# Mutating a nanobody against a HicB family antitoxin

How does a binder cover oily side chains when they sit among charged ones? Burying nonpolar surface is favorable, but stripping water from a charge is costly unless a partner replaces it. This site poses that problem, mixing aliphatic and aromatic residues with acidic ones across helices and neighboring strands.

The target is a type II toxin-antitoxin system HicB family antitoxin from a Chloroflexota bacterium, and the binder is a 119-residue nanobody. All structures here are predicted, and every verdict on binding is computed from them rather than measured.

Target sequence: MSEQFDHYSVVIQWSVPDNVYIARVPELPGCETHGSTYEEAIQRIQEVIELWIDASKEWGKPIAAPRVLLAS

Starting nanobody: QVQLVESGGGLVQAGGSLRLSCGASGTGATELLTGWYRQASGKQRELVASINSDGGTNYADSVKGRFTISRDNAKNTVYLQMNSLKPEDTAVYYCKALFRESGFLFVYWGQGTQVTVSS

Backbone model:
Amino acid sequence: MSEQFDHYSVVIQWSVPDNVYIARVPELPGCETHGSTYEEAIQRIQEVIELWIDASKEWGKPIAAPRVLLAS
Amino acid sequence: QVQLVESGGGLVQAGGSLRLSCGASGTGATELLTGWYRQASGKQRELVASINSDGGTNYADSVKGRFTISRDNAKNTVYLQMNSLKPEDTAVYYCKALFRESGFLFVYWGQGTQVTVSS
């Protein structure tokens, strides 16, 4: 159902020009943050996802479902 | 970098009112969503109210009709007007906000302000 907004993918990549780790959510274009360590980047992107979902609900915008791995 | 500072908490009698303020310091960032959360002792943190950049608001059912969230853009401050307070509203109140800075998103939150409602 449209209420399941956990288990989103996160990609973390080092940015040479910015000298930080960039975290982004492939399912949610524009949902990006950065941190000075892996741990900071993953913490920040999780907080960002939470508020992204809240903001999207407030504006009535569609929210893509997480792309999860399914066991066979 | 944005810093959020809460103020306006305190001790109040049941039926009374308080106004919480969440002031944002730091320029050059665009506020997208600000929410007030509360955490009572031994309980999980819960959303109380939120306001988005367009002025749209959302409230927890437990506070609808009693609490009002608003924003003063000139002061970069979000307010929570709490009326008809009940002892169950006793909690530490936190503001937490989503900002856009140079194309990236960041969440900031404050240290919290205690609200105590006595019967």

Numbering runs sequentially along each chain, without an antibody scheme. Mutations are always in the binder, and each trial is compared with the baseline, the best design so far.

## Trial 1: Leu98→Phe

In the Leu98→Phe variant, the binder's predicted hold on the target is much weaker. Leu98, in CDR3, rests against the target's helical Leu51. With phenylalanine, the binder has no reliable placement. Both residues are hydrophobic, so the rigid ring's shape is the likely difficulty.

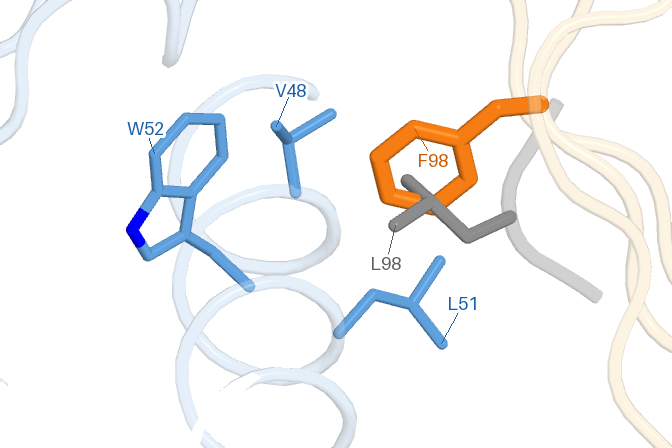
Leu98→Phe beside target Val48, Leu51 and Trp52, with the old side chain gray, the new one orange and target residues blue. The close-ups each come from a single predicted structure, whose polar contacts are dashed; the text goes by what most predictions agree on, which may be fewer bonds.

## Trial 2: Phe104→Val

Here's the takeaway for Phe104→Val: predicted binding deteriorates. This CDR3 ring lies across the target's strand residues Ile22, Glu32, Thr33 and His34. Valine leaves the complex uncertain, probably because it is too short to cover that surface.

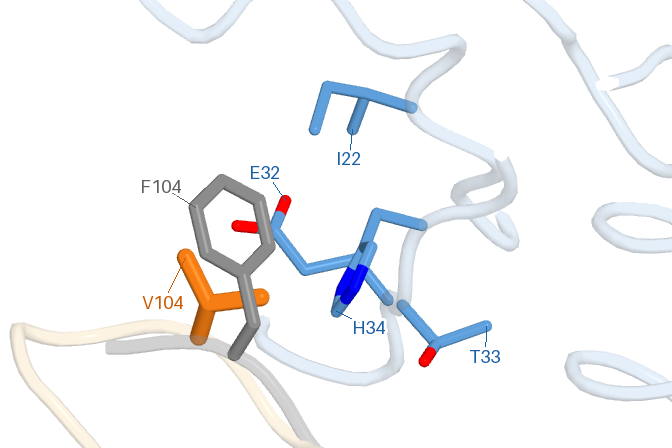
Phe104→Val with target Ile22, Glu32, Thr33 and His34.

## Trial 3: Leu32→Gln + Leu98→Ile

The binder with Leu32→Gln + Leu98→Ile is a weaker predicted hit than the baseline. Leu32, in CDR1, only grazes target Trp59, while Leu98 meets target Leu51. No dependable binding mode emerges. Isoleucine branches closer to the backbone and may fit poorly, but its effect cannot be separated from that of the polar glutamine.

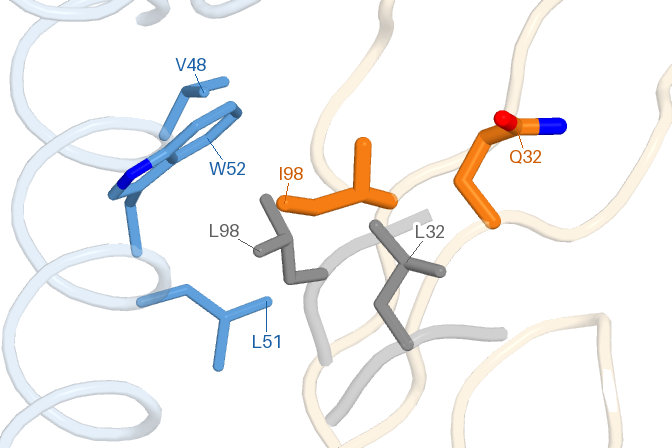
Leu32→Gln + Leu98→Ile, with target Val48, Leu51 and Trp52.

## Trial 4: Asp54→Met + Val107→Tyr

Here is the call for Asp54→Met + Val107→Tyr: predicted binding is down. The binder's Asp54, in CDR2, brushes target Trp59, and Val107, in CDR3, nestles against target Glu47, Val48 and Leu51. The variant's position is unresolved. Tyrosine could crowd the helix, although methionine may also contribute.

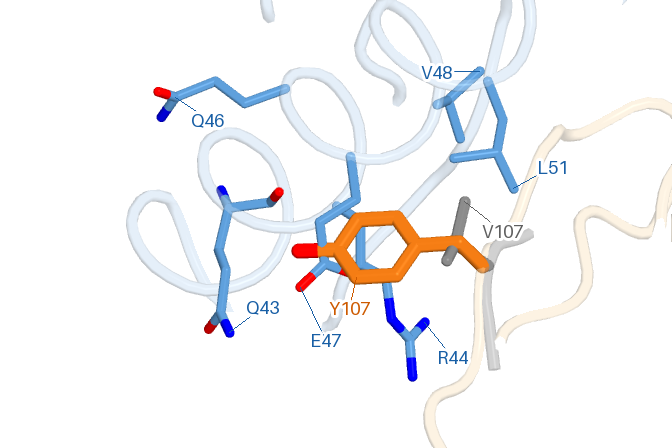
Val107→Tyr overlaid on the baseline pose, with target Arg44, Glu47, Val48 and Leu51.

## Trial 5: Leu33→Phe + Ser50→Arg

In the Leu33→Phe + Ser50→Arg variant, the modelled hold on the target is stronger. In CDR1, Phe33 keeps leucine's contacts with target Leu51, Asp54 and Ala55, offering them a broader face. In CDR2, Ser50's hydrogen bond to target Glu58 gives way to a salt bridge from Arg50, which also lies against that glutamate.

Better coverage and charge pairing are both plausible gains, and this trial cannot apportion the credit. Both mutations enter the baseline.

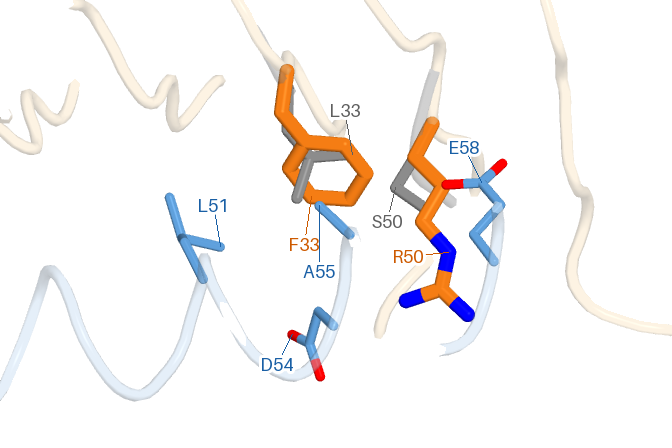
Leu33→Phe + Ser50→Arg with target Leu51, Asp54, Ala55 and Glu58.

## Trial 6: Leu105→Gly

The takeaway for Leu105→Gly is that predicted binding deteriorates sharply. Leu105, in CDR3, does two jobs. Its backbone hydrogen-bonds to the backbone of target Glu32 and to Thr33, while its side chain meets target Val48 and Trp52.

With glycine, no clear arrangement survives. Glycine can still make backbone bonds, but it removes the hydrophobic side chain and probably loosens the loop.

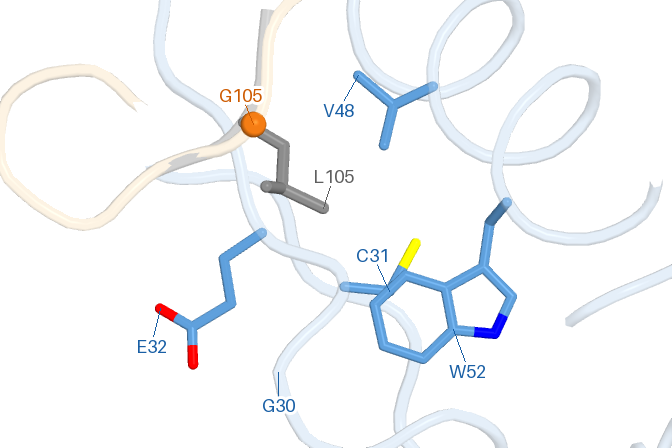
Leu105→Gly overlaid on the baseline pose, with target Glu32, Val48 and Trp52.

## Trial 7: Phe104→Gln

The binder with Phe104→Gln is a far weaker predicted hit than the baseline. The ring's contacts with the target strands give way to an uncertain complex. Glutamine reaches farther than valine but is polar and flexible. Together, the two results suggest that this surface prefers a broad, nonpolar face.

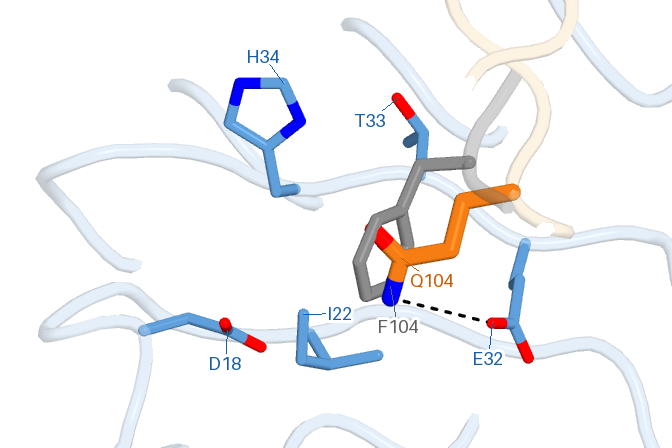
Phe104→Gln with target Asp18, Ile22, Glu32, Thr33 and His34.

## Trial 8: Asp54→Arg + Leu105→Val

The call for Asp54→Arg + Leu105→Val is that predicted binding is down steeply. The pair reverses a binder charge at the fringe near target Trp59 and shortens the side chain that meets target Val48 and Trp52. The binder finds no convincing position. Given the glycine result, valine is the likelier cause, but arginine is not tested alone.

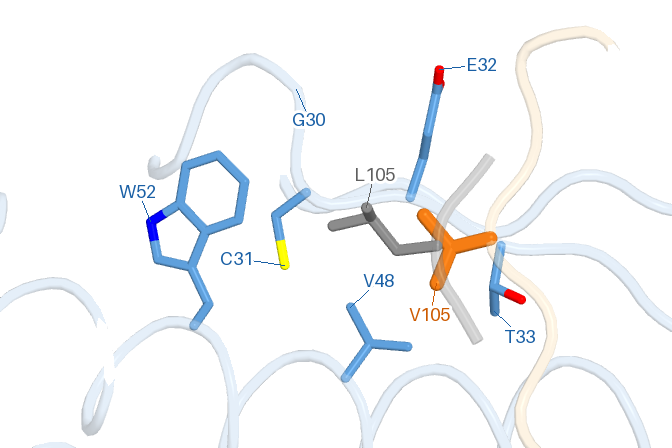
Leu105→Val with target Glu32, Thr33, Val48 and Trp52.

## Trial 9: Lys96→Phe + Phe104→Ser

In the Lys96→Phe + Phe104→Ser variant, the computed hold is much weaker. Lys96, in CDR3, forms a salt bridge with target Glu50 and leans on Leu51. This variant removes both that charge and the ring covering the strands, and cannot be placed reliably. Serine fits the pattern at position 104, so we learn little about position 96 itself.

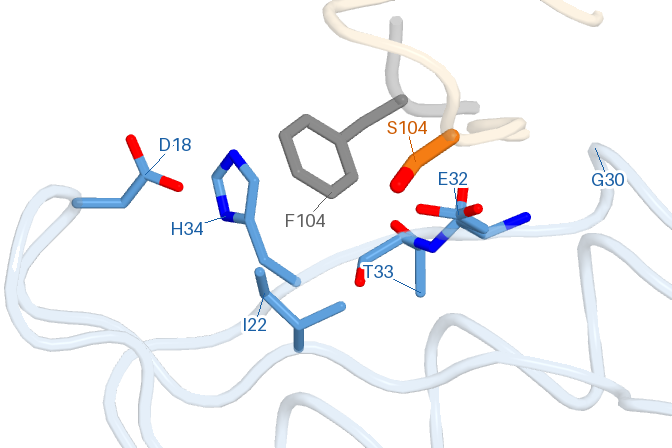
Phe104→Ser overlaid on the baseline pose, with target Ile22, Glu32, Thr33 and His34.

## Trial 10: Leu105→Ile

Here's the takeaway for Leu105→Ile: predicted binding deteriorates severely. Isoleucine matches leucine in size and hydrophobicity, yet the binding mode becomes uncertain. Like valine, it branches at the beta carbon, which may spoil the fit against target Val48 and Trp52 or disturb the backbone bonding to Glu32.

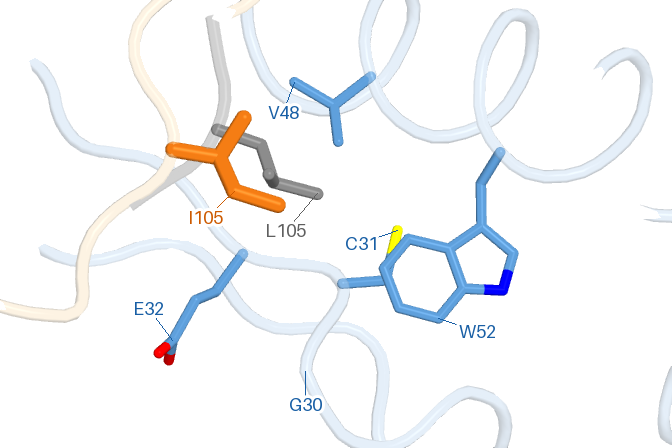
Leu105→Ile with target Gly30, Cys31, Glu32, Val48 and Trp52.

## Trial 11: Phe106→Asp

The binder with Phe106→Asp is a much weaker predicted hit than the baseline. Phe106, in CDR3, sits against target His34 and Arg44, whose flat groups suit an aromatic neighbor. Aspartate might seem a natural partner for arginine, but no trustworthy complex results. A short carboxylate probably cannot replace the ring's surface.

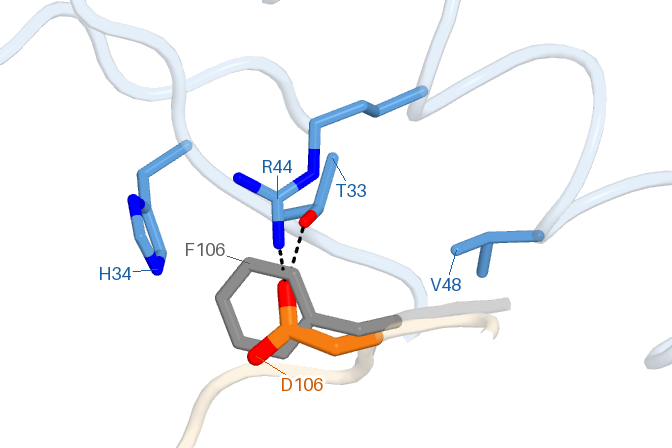
Phe106→Asp with target Thr33, His34, Arg44 and Val48.

## Trial 12: Gly56→Glu

Here is the call for Gly56→Glu: predicted binding is up. Gly56, in CDR2, has no consistent contact with the target, whereas Glu56 rests on target Trp59, perhaps through its methylene groups. The binder's Arg50 now reaches Trp59 too, while Lys96 loses its salt bridge to target Glu50.

Fuller coverage of the tryptophan appears to outweigh that loss. Glu56 joins the baseline.

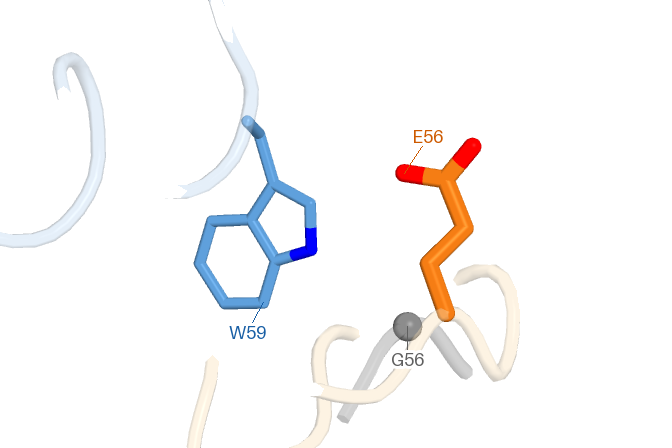
Gly56→Glu with target Trp59.

## Trial 13: Leu105→Ile

In the Leu105→Ile variant, now carrying Glu56, the predicted hold is again much weaker. Leucine's contacts with the target's strand and helix are replaced by no well-defined arrangement. The gain in CDR2 does not compensate, which reinforces the inference that position 105 depends on shape.

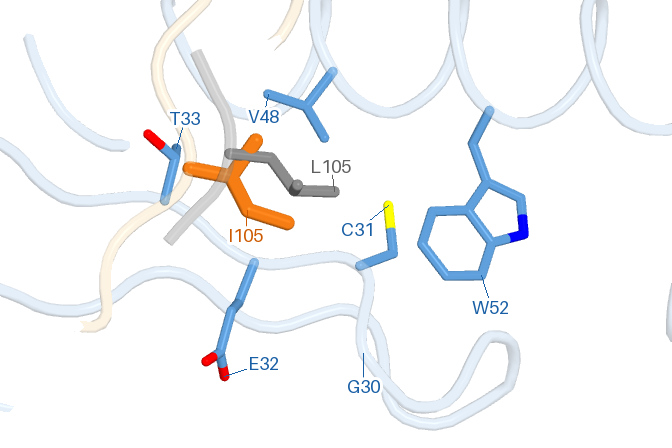
Leu105→Ile with target Glu32, Thr33, Val48 and Trp52.

## Trial 14: Leu98→Met

The takeaway for Leu98→Met is that predicted binding improves. In this baseline, Leu98 only skims target Leu51. Met98 settles against both Leu51 and Val48, although a salt bridge that the baseline makes between binder Arg50 and target Asp54 disappears.

Methionine is unbranched and flexible, so it may reach a surface that phenylalanine and isoleucine, both tried in the starting design, fit less easily. Met98 is carried forward.

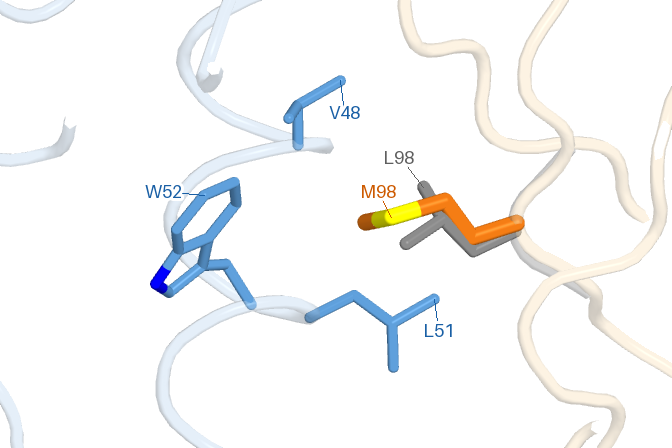
Leu98→Met with target Val48, Leu51 and Trp52.

## Trial 15: Phe33→Pro

The binder with Phe33→Pro is a far weaker predicted hit than the baseline. Phe33 by now spans target Leu51, Ala55 and Trp59, while proline retains only Ala55. The lost hydrophobic coverage is a likely explanation, and proline may also distort the CDR1 backbone.

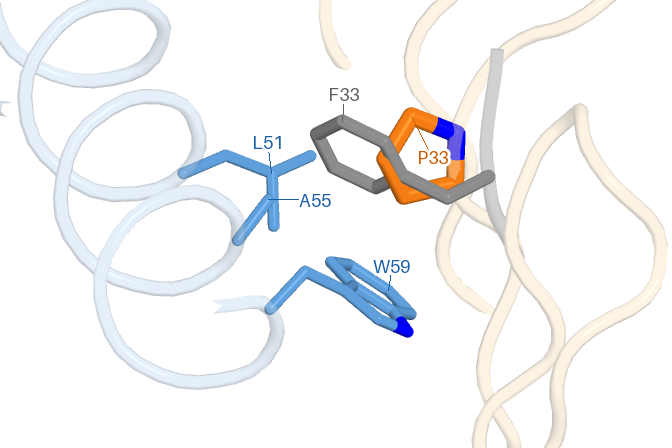
Phe33→Pro with target Leu51, Ala55 and Trp59.

## Trial 16: Val107→Lys

The call for Val107→Lys is that predicted binding is down heavily. Valine contacts target Glu47, which might attract lysine, but also the nonpolar Val48 and Leu51. The variant has no settled placement. As with tyrosine, a longer side chain with a polar tip seems ill suited to this spot.

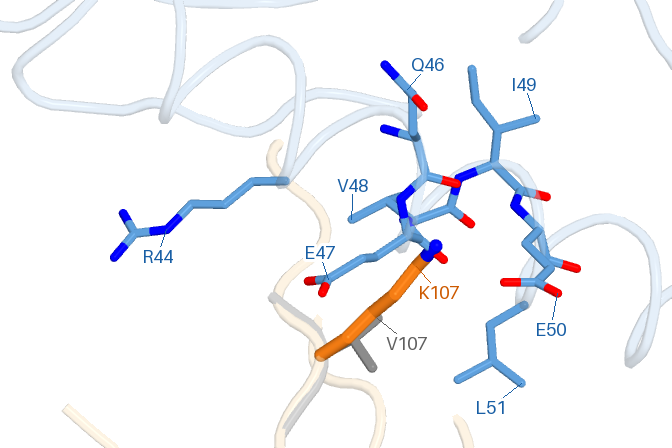
Val107→Lys overlaid on the baseline pose, with target Glu47, Val48, Glu50 and Leu51.

## The resulting design

The best design overall carries Leu33→Phe + Ser50→Arg + Gly56→Glu + Leu98→Met. Its predicted binding is far better than the starting nanobody's, and its interface is modelled with confidence.

Final sequence: QVQLVESGGGLVQAGGSLRLSCGASGTGATELFTGWYRQASGKQRELVARINSDGETNYADSVKGRFTISRDNAKNTVYLQMNSLKPEDTAVYYCKAMFRESGFLFVYWGQGTQVTVSS

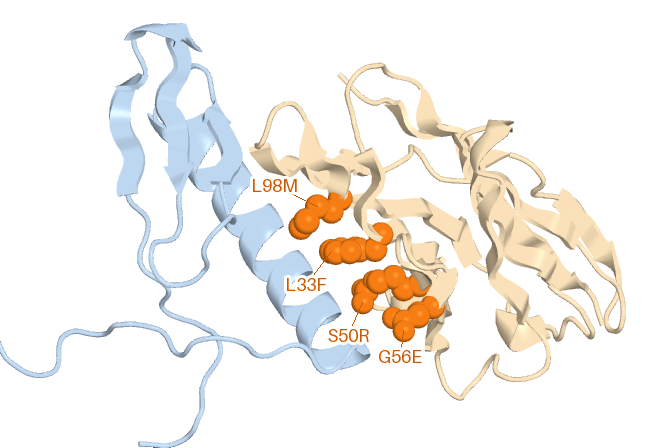
The whole final complex, with the target pale blue, the binder pale orange and side chains that differ from the start shown as orange spheres.

## What this target wants from a binder

The predictions favor preserving CDR3 positions 104 to 107. Phe104 offers a broad ring to the target's strands, and Phe106 offers another to His34 and Arg44. Leu105 combines backbone hydrogen bonds with a side chain that fits target Val48 and Trp52. Compact, nonpolar Val107 suits the helix around Val48 and Leu51.

Around that core, they favor more coverage of the target's hydrophobic surface: flexible Met98 at Val48 and Leu51, a large nonpolar residue such as Phe33 across Leu51, Ala55 and Trp59, and Glu56 against Trp59. Binder Arg50 pairs with target Glu58 and also covers Trp59, though its benefit is seen only together with Phe33. Salt bridges to target Glu50 and Asp54 appear more expendable.

The predictions disfavor small or polar replacements at binder position 104, glycine or beta-branching at 105, phenylalanine at 98 and proline at 33. They also argue against trading a well-fitted hydrophobic residue at 106 or 107 for a charged one merely because an opposite charge lies nearby.